# Replacements in a minibinder against an RrF2 family regulator

A methionine at the very tip of the target's chain marked this site, leading a short loop that lay beside a largely helical surface. The target was an RrF2 family transcriptional regulator from Eggerthellaceae, possibly a single domain of it, and the binder was a 79-residue minibinder. All structures and outcomes here were computed from predicted interfaces, not measured.

Target sequence: MLINAAQDYALRMCCHLARHGGTASSKEISKATGAPRDYLIQLAQHLREAGIVEGMAGKHGGYRLAKAPWEVSVLAVMEAVYETGEARKLGAEAGYAERQALDVLDGITLLEAM

Starting design: MARPRPSPDTILDLLRRVRASFGVSDPAFLRELRSFLREQIRRYPPNSVASRVLIIFLRHLEPMLRAAEEEERRRRRRR

Computed backbone of the complex, before any changes:
């Protein structure tokens, strides 16, 4: 599938944070996305490493977007949670027309998808 | 200090760049991609984020396919 389960949950999380505009708790995000909290925490670690989300500690902690929604492509979110560089390498091996289609996908932002 | 990506105008600029490189885009490939995307969309709930992303993607590909089909028709008429 073009969008696997990890990518789908990551997109749901990021779109929720984009609509929220601030810090959302892991419990709130779990309710909004349908993903278990432990799974969200794993996804969030990858999204933090990619500079897409920030973790916030404390009683009112949780996650927020590290960038504005128009700065985050949906392709970047999908690549951040693909545990290897395989999506990026598959794109590099794609033919010319497939590469053009990937460039179109890279231009779709959270602002559009939210 | 990251630069913000512009909103829909950036998408139009990307589509123009893809169209400018389009000289090798085959209407048969784009028809297959359209068919594949429609199949993938059906695998998700109708209002899911995944279906929205794929629908937006398909919408941006439609003018590319129309242009490729028009160019194919022009070549056929000229023989």
């Amino acid at each position: 599938m073009l969008i696997n389960a990890a990518q789908d949950y990551a997109l749901r999380m990021c779109c929720h944070l984009a609509r929220h505009g601030g810090t959302a708790s892991s419990k709130e995000i779990s309710k909004a996305t349908g993903a278990p909290r432990d799974y969200l925490i794993q996804l969030a670690q990858h999204l933090r490493e990619a500079g897409i989300v920030e973790g916030m500690a404390g009683k009112h902690g949780g996650y927020r977007l590290a960038k504005a929604p128009w700065e985050v492509s949906v392709l970047a979110v999908m690549e951040a949670v693909y545990e290897t560089g395989e999506a990026r390498k598959l794109g590099a091996e794609a033919g010319y027309a497939e590469r053009q289609a990937l460039d179109v996908l890279d231009g779709i932002t959270l602002l559009e998808a939210m | 200090m990251a630069r913000p990506r512009p909103s829909p105008d950036t998408i139009l600029d990307l589509l123009r760049r893809v169209r400018a490189s389009f000289g090798v885009s085959d209407p048969a490939f784009l028809r297959e991609l359209r068919s594949f995307l429609r199949e993938q969309i059906r695998r998700y709930p109708p209002n899911s984020v995944a279906s929205r992303v794929l629908i937006i993607f398909l919408r941006h590909l439609e003018p590319m396919l129309r242009a490729a089909e028009e160019e194919e028709r022009r070549r056929r008429r000229r023989r």

Each round was built on and compared with the reference, the best design up to that point.

## Round 1: L to Y at position 15

Binder L15, in helix 1, only grazed target V104. The tyrosine variant seemed, in the prediction, to bind less strongly than the reference and was dropped. It had no reliable placement on the target. A larger ring with a polar tip may have fitted poorly here.

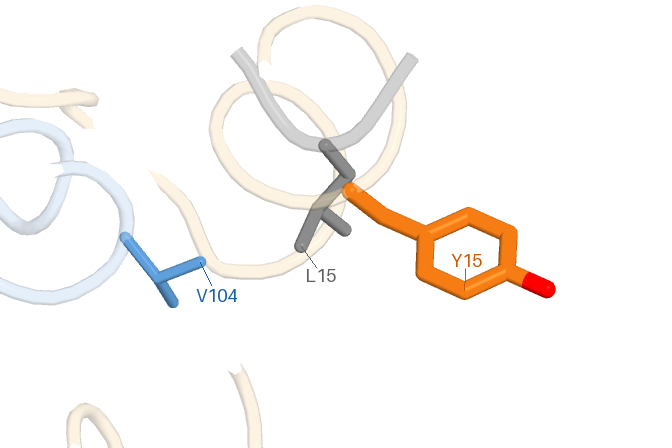
L to Y at position 15 near target V104, overlaid on the earlier pose, with the old side chain gray, the new one orange and target residues blue. Only one of the repeated predictions is pictured each time, with dashes for its possible hydrogen bonds; the text counts only contacts that most of the models share.

## Round 2: R to P at position 5, Y to E at 44, V to P at 49

Binder R5, in a loop, brushed target E71 and S73. Binder Y44, in another loop, lay against target M1 and I3 and hydrogen-bonded to the I3 backbone, while binder V49 in helix 3 rested on target L11 and R12.

The trio appeared to compromise predicted binding severely and was discarded. No dependable pose emerged. Losing the aromatic ring or putting proline into a helix could each have been responsible.

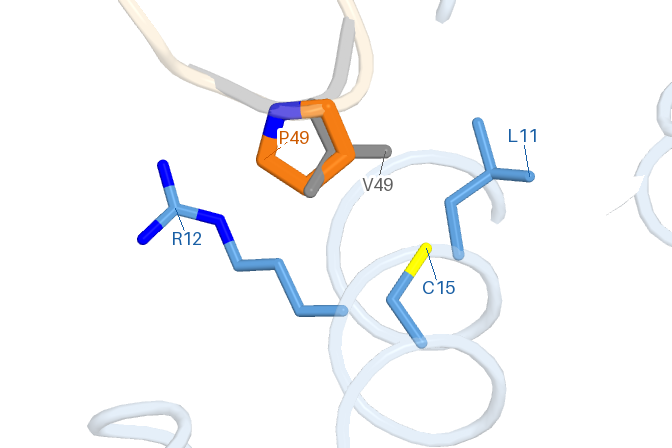
V to P at position 49, with target L11, R12 and C15.

## Round 3: P to Q at position 4, L to W at 15, V to W at 49

Binder P4, in a loop, had no lasting contact, L15 skimmed target V104, and V49 met target L11 and R12. With these replacements, computed binding suffered badly, so the reference stayed. The variant could not be placed with confidence. The tryptophans may have crowded the interface, though neither was tested alone.

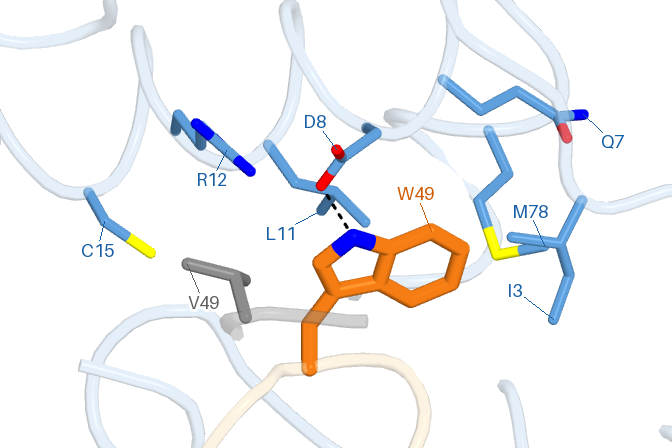
V to W at position 49, with target residues including D8, L11, R12 and C15.

## Round 4: I to V at position 11, R to H at 43, V to L at 49

Binder I11 in helix 1 lightly touched target G107, R43 in helix 2 leaned on target M1, and V49 sat against target L11 and R12. Predicted binding went sharply downward, no trustworthy pose was found, and the set was dropped. Every variant altering V49 had fared poorly, suggesting a need for valine's compact shape, but each also carried other replacements.

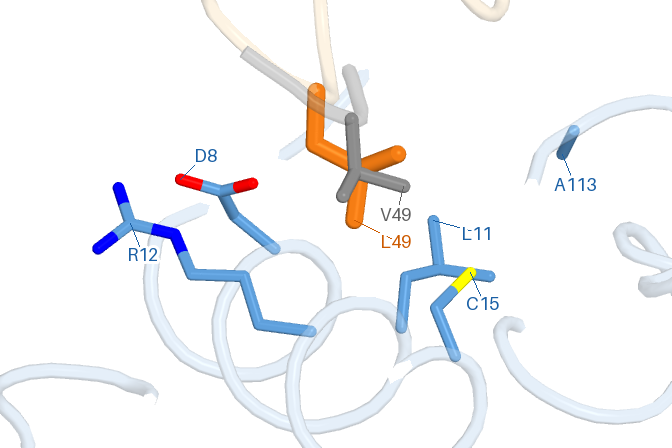
V to L at position 49, with target D8, L11, R12, C15 and A113.

## Round 5: F to Q at position 36

Binder F36, in helix 2, made only glancing contact with target L2. The expected effect of glutamine was stronger binding, and this variant became the reference.

Q36 itself held no steady contact, but binder Y44 gained a hydrogen bond to the target's L2 backbone. Removing the bulky ring may have let the target's N-terminal loop settle better against the binder.

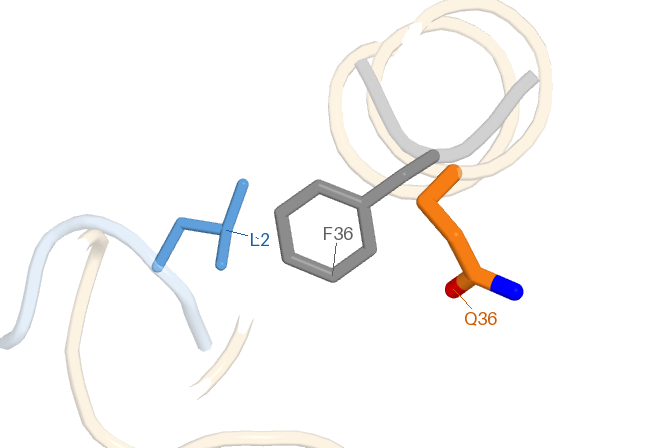
F to Q at position 36, with target L2.

## Round 6: A to E at position 50

Binder A50, in helix 3, sat against target I3. The sequence containing glutamate was predicted to bind far more loosely and was set aside. It lacked a credible pose. A long, charged side chain probably could not fit where a methyl group had met a hydrophobic residue.

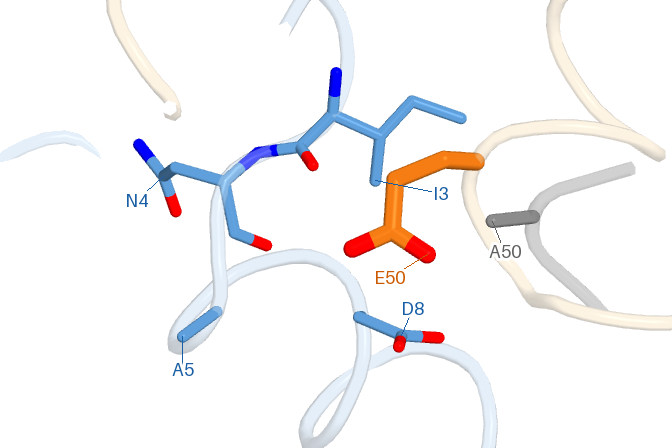
A to E at position 50, overlaid on the earlier pose, with target I3, N4, A5 and D8.

## Round 7: R to K at position 59

Binder R59, in helix 3, just reached target E112. The lysine variant seemed to bind about as strongly as the reference in the model and was not kept. K59 had no persistent contact, so the original touch probably contributed little.

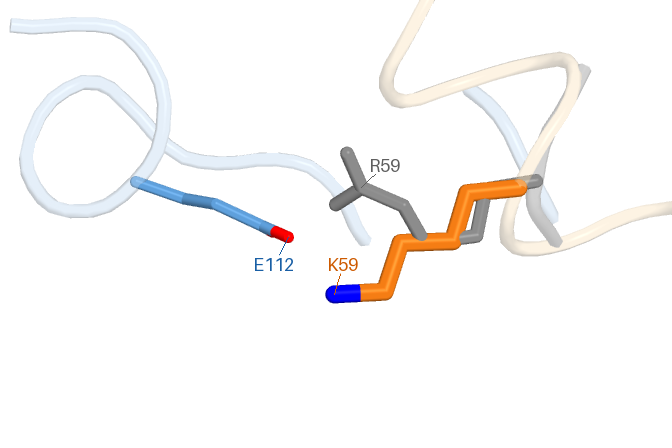
R to K at position 59, with target E112.

## Round 8: I to M at position 56, L to V at 61

In binder helix 3, I56 lay on target I108 and E112, and L61 grazed target A101 and V104. The pair appeared neutral for predicted binding and was not carried forward.

M56 additionally reached target A113, while V61 lost steady contact. Elsewhere, binder T10 met target N4 and binder L37 met target L2. Either both positions tolerated other hydrophobic residues, or gains and losses cancelled.

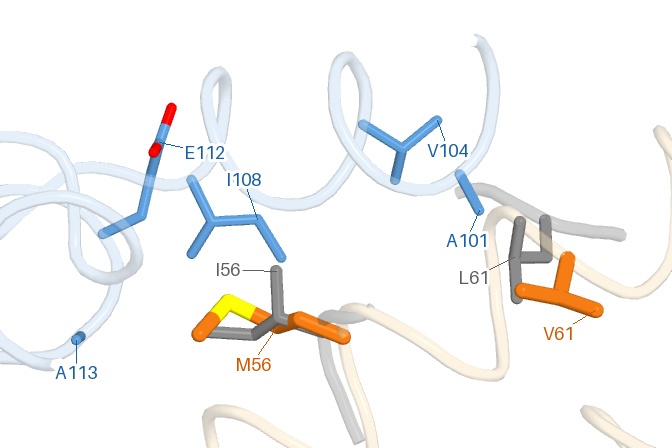
I to M at position 56 and L to V at 61, with target A101, V104, I108, E112 and A113.

## Round 9: R to Y at position 19, F to M at 29

Binder R19 in helix 1 rested against target E98, and F29 in helix 2 covered target A97 and E98. Modelled binding suffered heavily, no reliable pose remained, and the pair was dropped. Losing the positive charge beside E98, the flat ring over A97, or both might explain it.

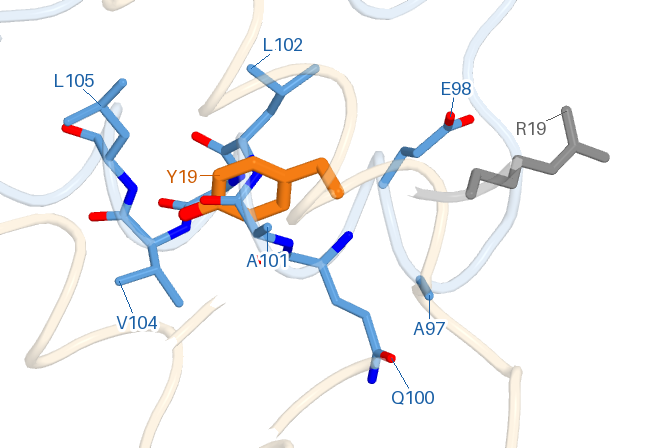
R to Y at position 19, overlaid on the earlier pose, with target residues including A97, E98, A101 and L102.

## Round 10: D to H at position 9, L to M at 15, F to K at 57

Binder D9, in a loop, brushed target M1 and L2, and L15 now lay against target A101 and L102. Binder F57 in helix 3 covered target A101, V104 and L105.

The predicted direction was steeply downward, leaving the reference unchanged. The variant had no convincing placement. Lysine on a hydrophobic patch was the likeliest cause, although it was not isolated.

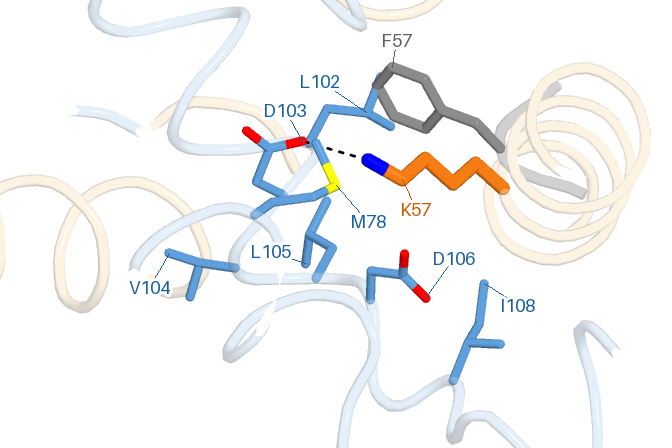
F to K at position 57, with target residues including L102, V104, L105 and I108.

## Round 11: L to F at position 12, H to R at 60

Binder L12 in helix 1 touched target L90. Binder H60 in helix 3 lay on target V104 and I108 and hydrogen-bonded to E112. The likely effect, as computed, was stronger binding, and the variant became the reference.

F12 spread across target L75, E79, Y82, A87, L90 and L102. R60 kept V104, hydrogen-bonded to the target's G107 backbone and formed a salt bridge with E112. Binder D13 and R19 gained hydrogen bonds to target Y82 and the E93 backbone, respectively, and binder T10 met target N4. A ring filling a largely hydrophobic hollow and a cation meeting a glutamate were both plausible gains, but their shares could not be separated.

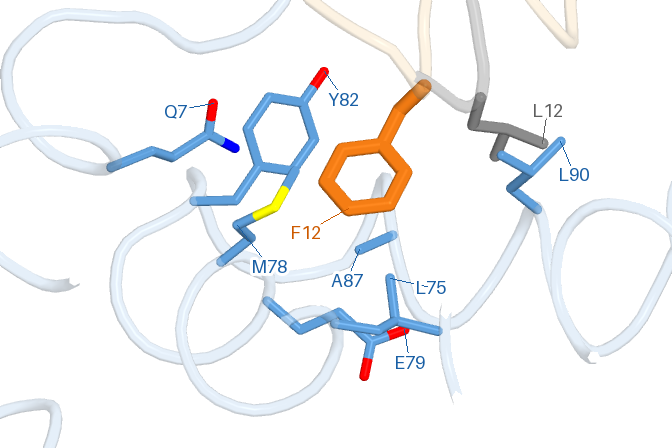
L to F at position 12, with target residues including L75, M78, E79, Y82, A87 and L90.

## Round 12: T to S at position 10

Binder T10, in the loop before helix 1, rested on target N4 and Y82. The sequence containing serine bound with essentially unchanged predicted tightness and was not retained.

S10 made a backbone-to-backbone hydrogen bond with target M1 and both touched and hydrogen-bonded to Y82. Binder D9 also gained a bond to Y82 as binder D13 lost one. The polar contacts seemed to have been rearranged without net benefit.

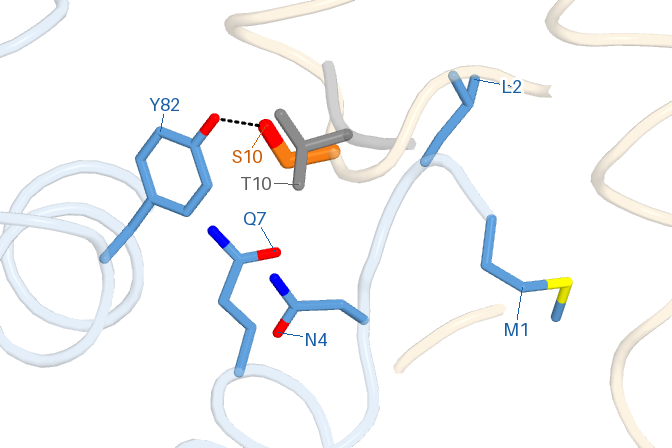
T to S at position 10, with target M1, L2, N4, Q7 and Y82.

## Round 13: T to S at position 10, I to L at 56

Binder T10 again started on target N4 and Y82, and I56 on target I108 and E112. This variant seemed about as strong as the reference in the prediction, so the reference stood.

S10 paired with the target's M1 backbone and touched Y82, while L56 kept isoleucine's partners. Binder D13 lost its bond to target Y82, and binder V49 lost contact with target A113. As with methionine earlier, position 56 apparently accepted a similar hydrophobic side chain.

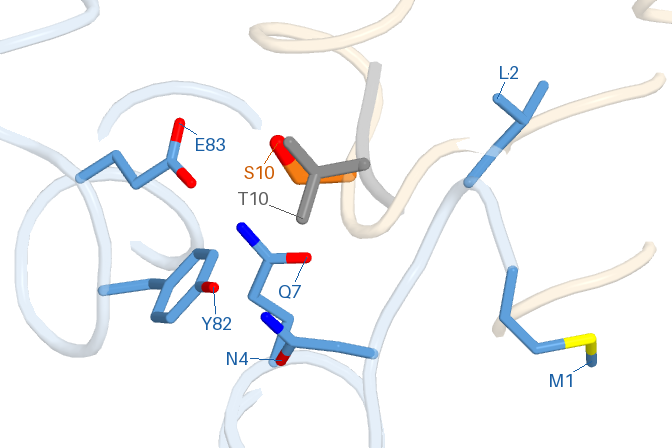
T to S at position 10, with target residues including M1, N4, Q7 and Y82.

## Round 14: P to V at position 8, T to S at 10, Q to D at 40

Binder P8, in the same loop as T10, shared a backbone hydrogen bond with target M1 and touched L2. T10 met target N4 and Y82, and binder Q40 in helix 2 lay against target L2. Together the replacements appeared to boost predicted binding greatly, and all were carried forward.

V8 kept the backbone bond and rested on both M1 and L2. S10 bonded to the M1 backbone and target Q7 while retaining N4 and Y82. D40 touched M1 and hydrogen-bonded to the L2 backbone. Binder R16 gained a hydrogen bond to target Y82, a salt bridge with E83 and contact with L90. Binder F12 and L15 left L90, and D13 lost its Y82 bond.

A closer grip on the target's N-terminus was a plausible reason. Serine alone had been neutral, so the gain probably needed V8, D40 or the combination.

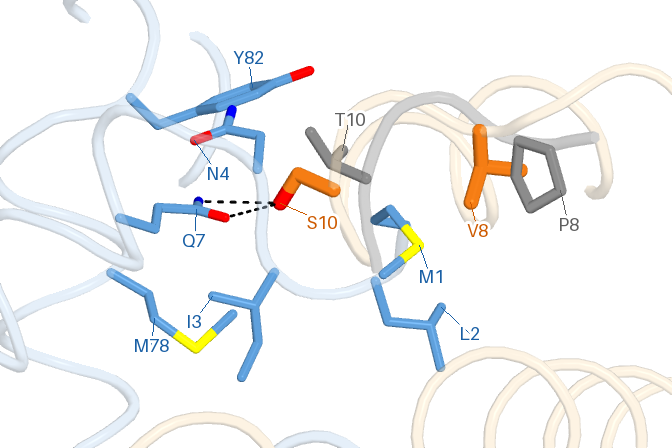
T to S at position 10 and P to V at 8, with target residues including M1, L2, N4, Q7 and Y82.

## Round 15: L to I at position 15, R to K at 16

Binder L15 lay on target E98 and L102. Its neighbor R16 hydrogen-bonded to target Y82, formed salt bridges with E83 and E86, and touched L90. Computed binding was essentially unaffected, and the pair was not adopted.

I15 kept leucine's partners, K16 retained only L90, and binder I11 gained target L102. Arginine's polar contacts may have been worth less than they looked, or the added packing offset their loss.

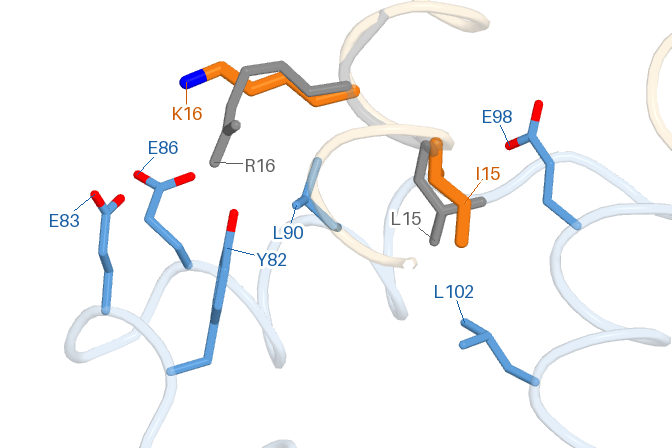
R to K at position 16 and L to I at 15, with target Y82, E83, E86, L90, E98 and L102.

## Round 16: L to F at position 14, L to I at 15, M to F at 64

Binder L14 in helix 1 skimmed target L2, L15 met target E98 and L102, and M64 in helix 3 lay on target Q100 and V104. Predicted binding moved in neither direction, so the reference remained.

F14 settled against L2, while I15 and F64 kept their predecessors' partners. Binder V8 lost L2, and binder R16 lost its bonds to target Y82 and E83. The added bulk seemed to trade contacts without improving the fit.

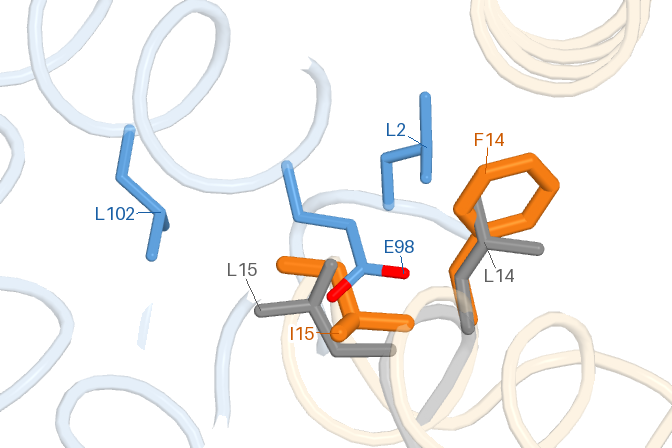
L to I at position 15 and L to F at 14, with target L2, E98 and L102.

## The final design

The best design came from round 14 and differed from the start at binder V8, S10, F12, Q36, D40 and R60. It had a confidently modelled interface and was predicted to bind far better than the starting design.

Final sequence: MARPRPSVDSIFDLLRRVRASFGVSDPAFLRELRSQLREDIRRYPPNSVASRVLIIFLRRLEPMLRAAEEEERRRRRRR

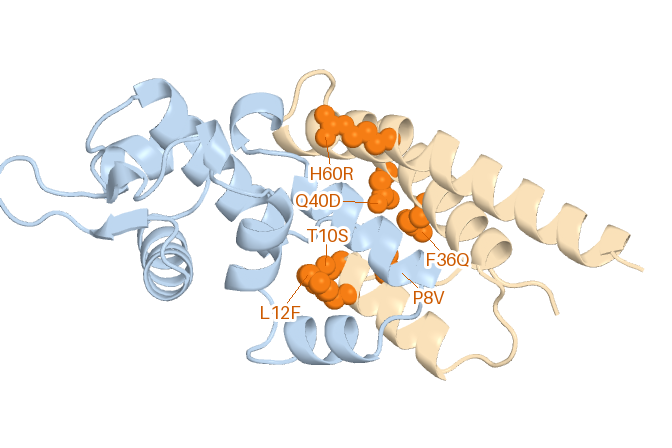
The whole final complex, with the target pale blue, the binder pale orange and the side chains that differ from the start as orange spheres.

## What this target wants from a binder

The predictions favored enclosing the target's N-terminal M1, L2 and I3. Binder V8, S10 and I11 paired with that backbone, D40 and Y44 added hydrogen bonds, and L33, L37, V53 and L54 supplied hydrophobic packing. Nearby, glutamine was preferred to phenylalanine at binder position 36, and alanine to glutamate at 50.

On the target's helices, the favored design placed aromatic rings at binder 12 (against L75, M78 and Y82), 29 (against A97 and A101) and 57 (against A101, V104 and L105). It used valine at 49 and arginines at 19 and 60, facing target E98 and E112. Support for these choices came from combined replacements. Leucine or isoleucine suited binder 15, while positions 16, 56, 59, 61 and 64 appeared to tolerate the chemically similar residues tried.

The clearest things to avoid were tyrosine at binder 15 and glutamate at 50, each of which lowered predicted binding alone. With less certainty, the predictions also disfavored replacing binder V49, Y44, R19 or F29, or putting a charge at 57.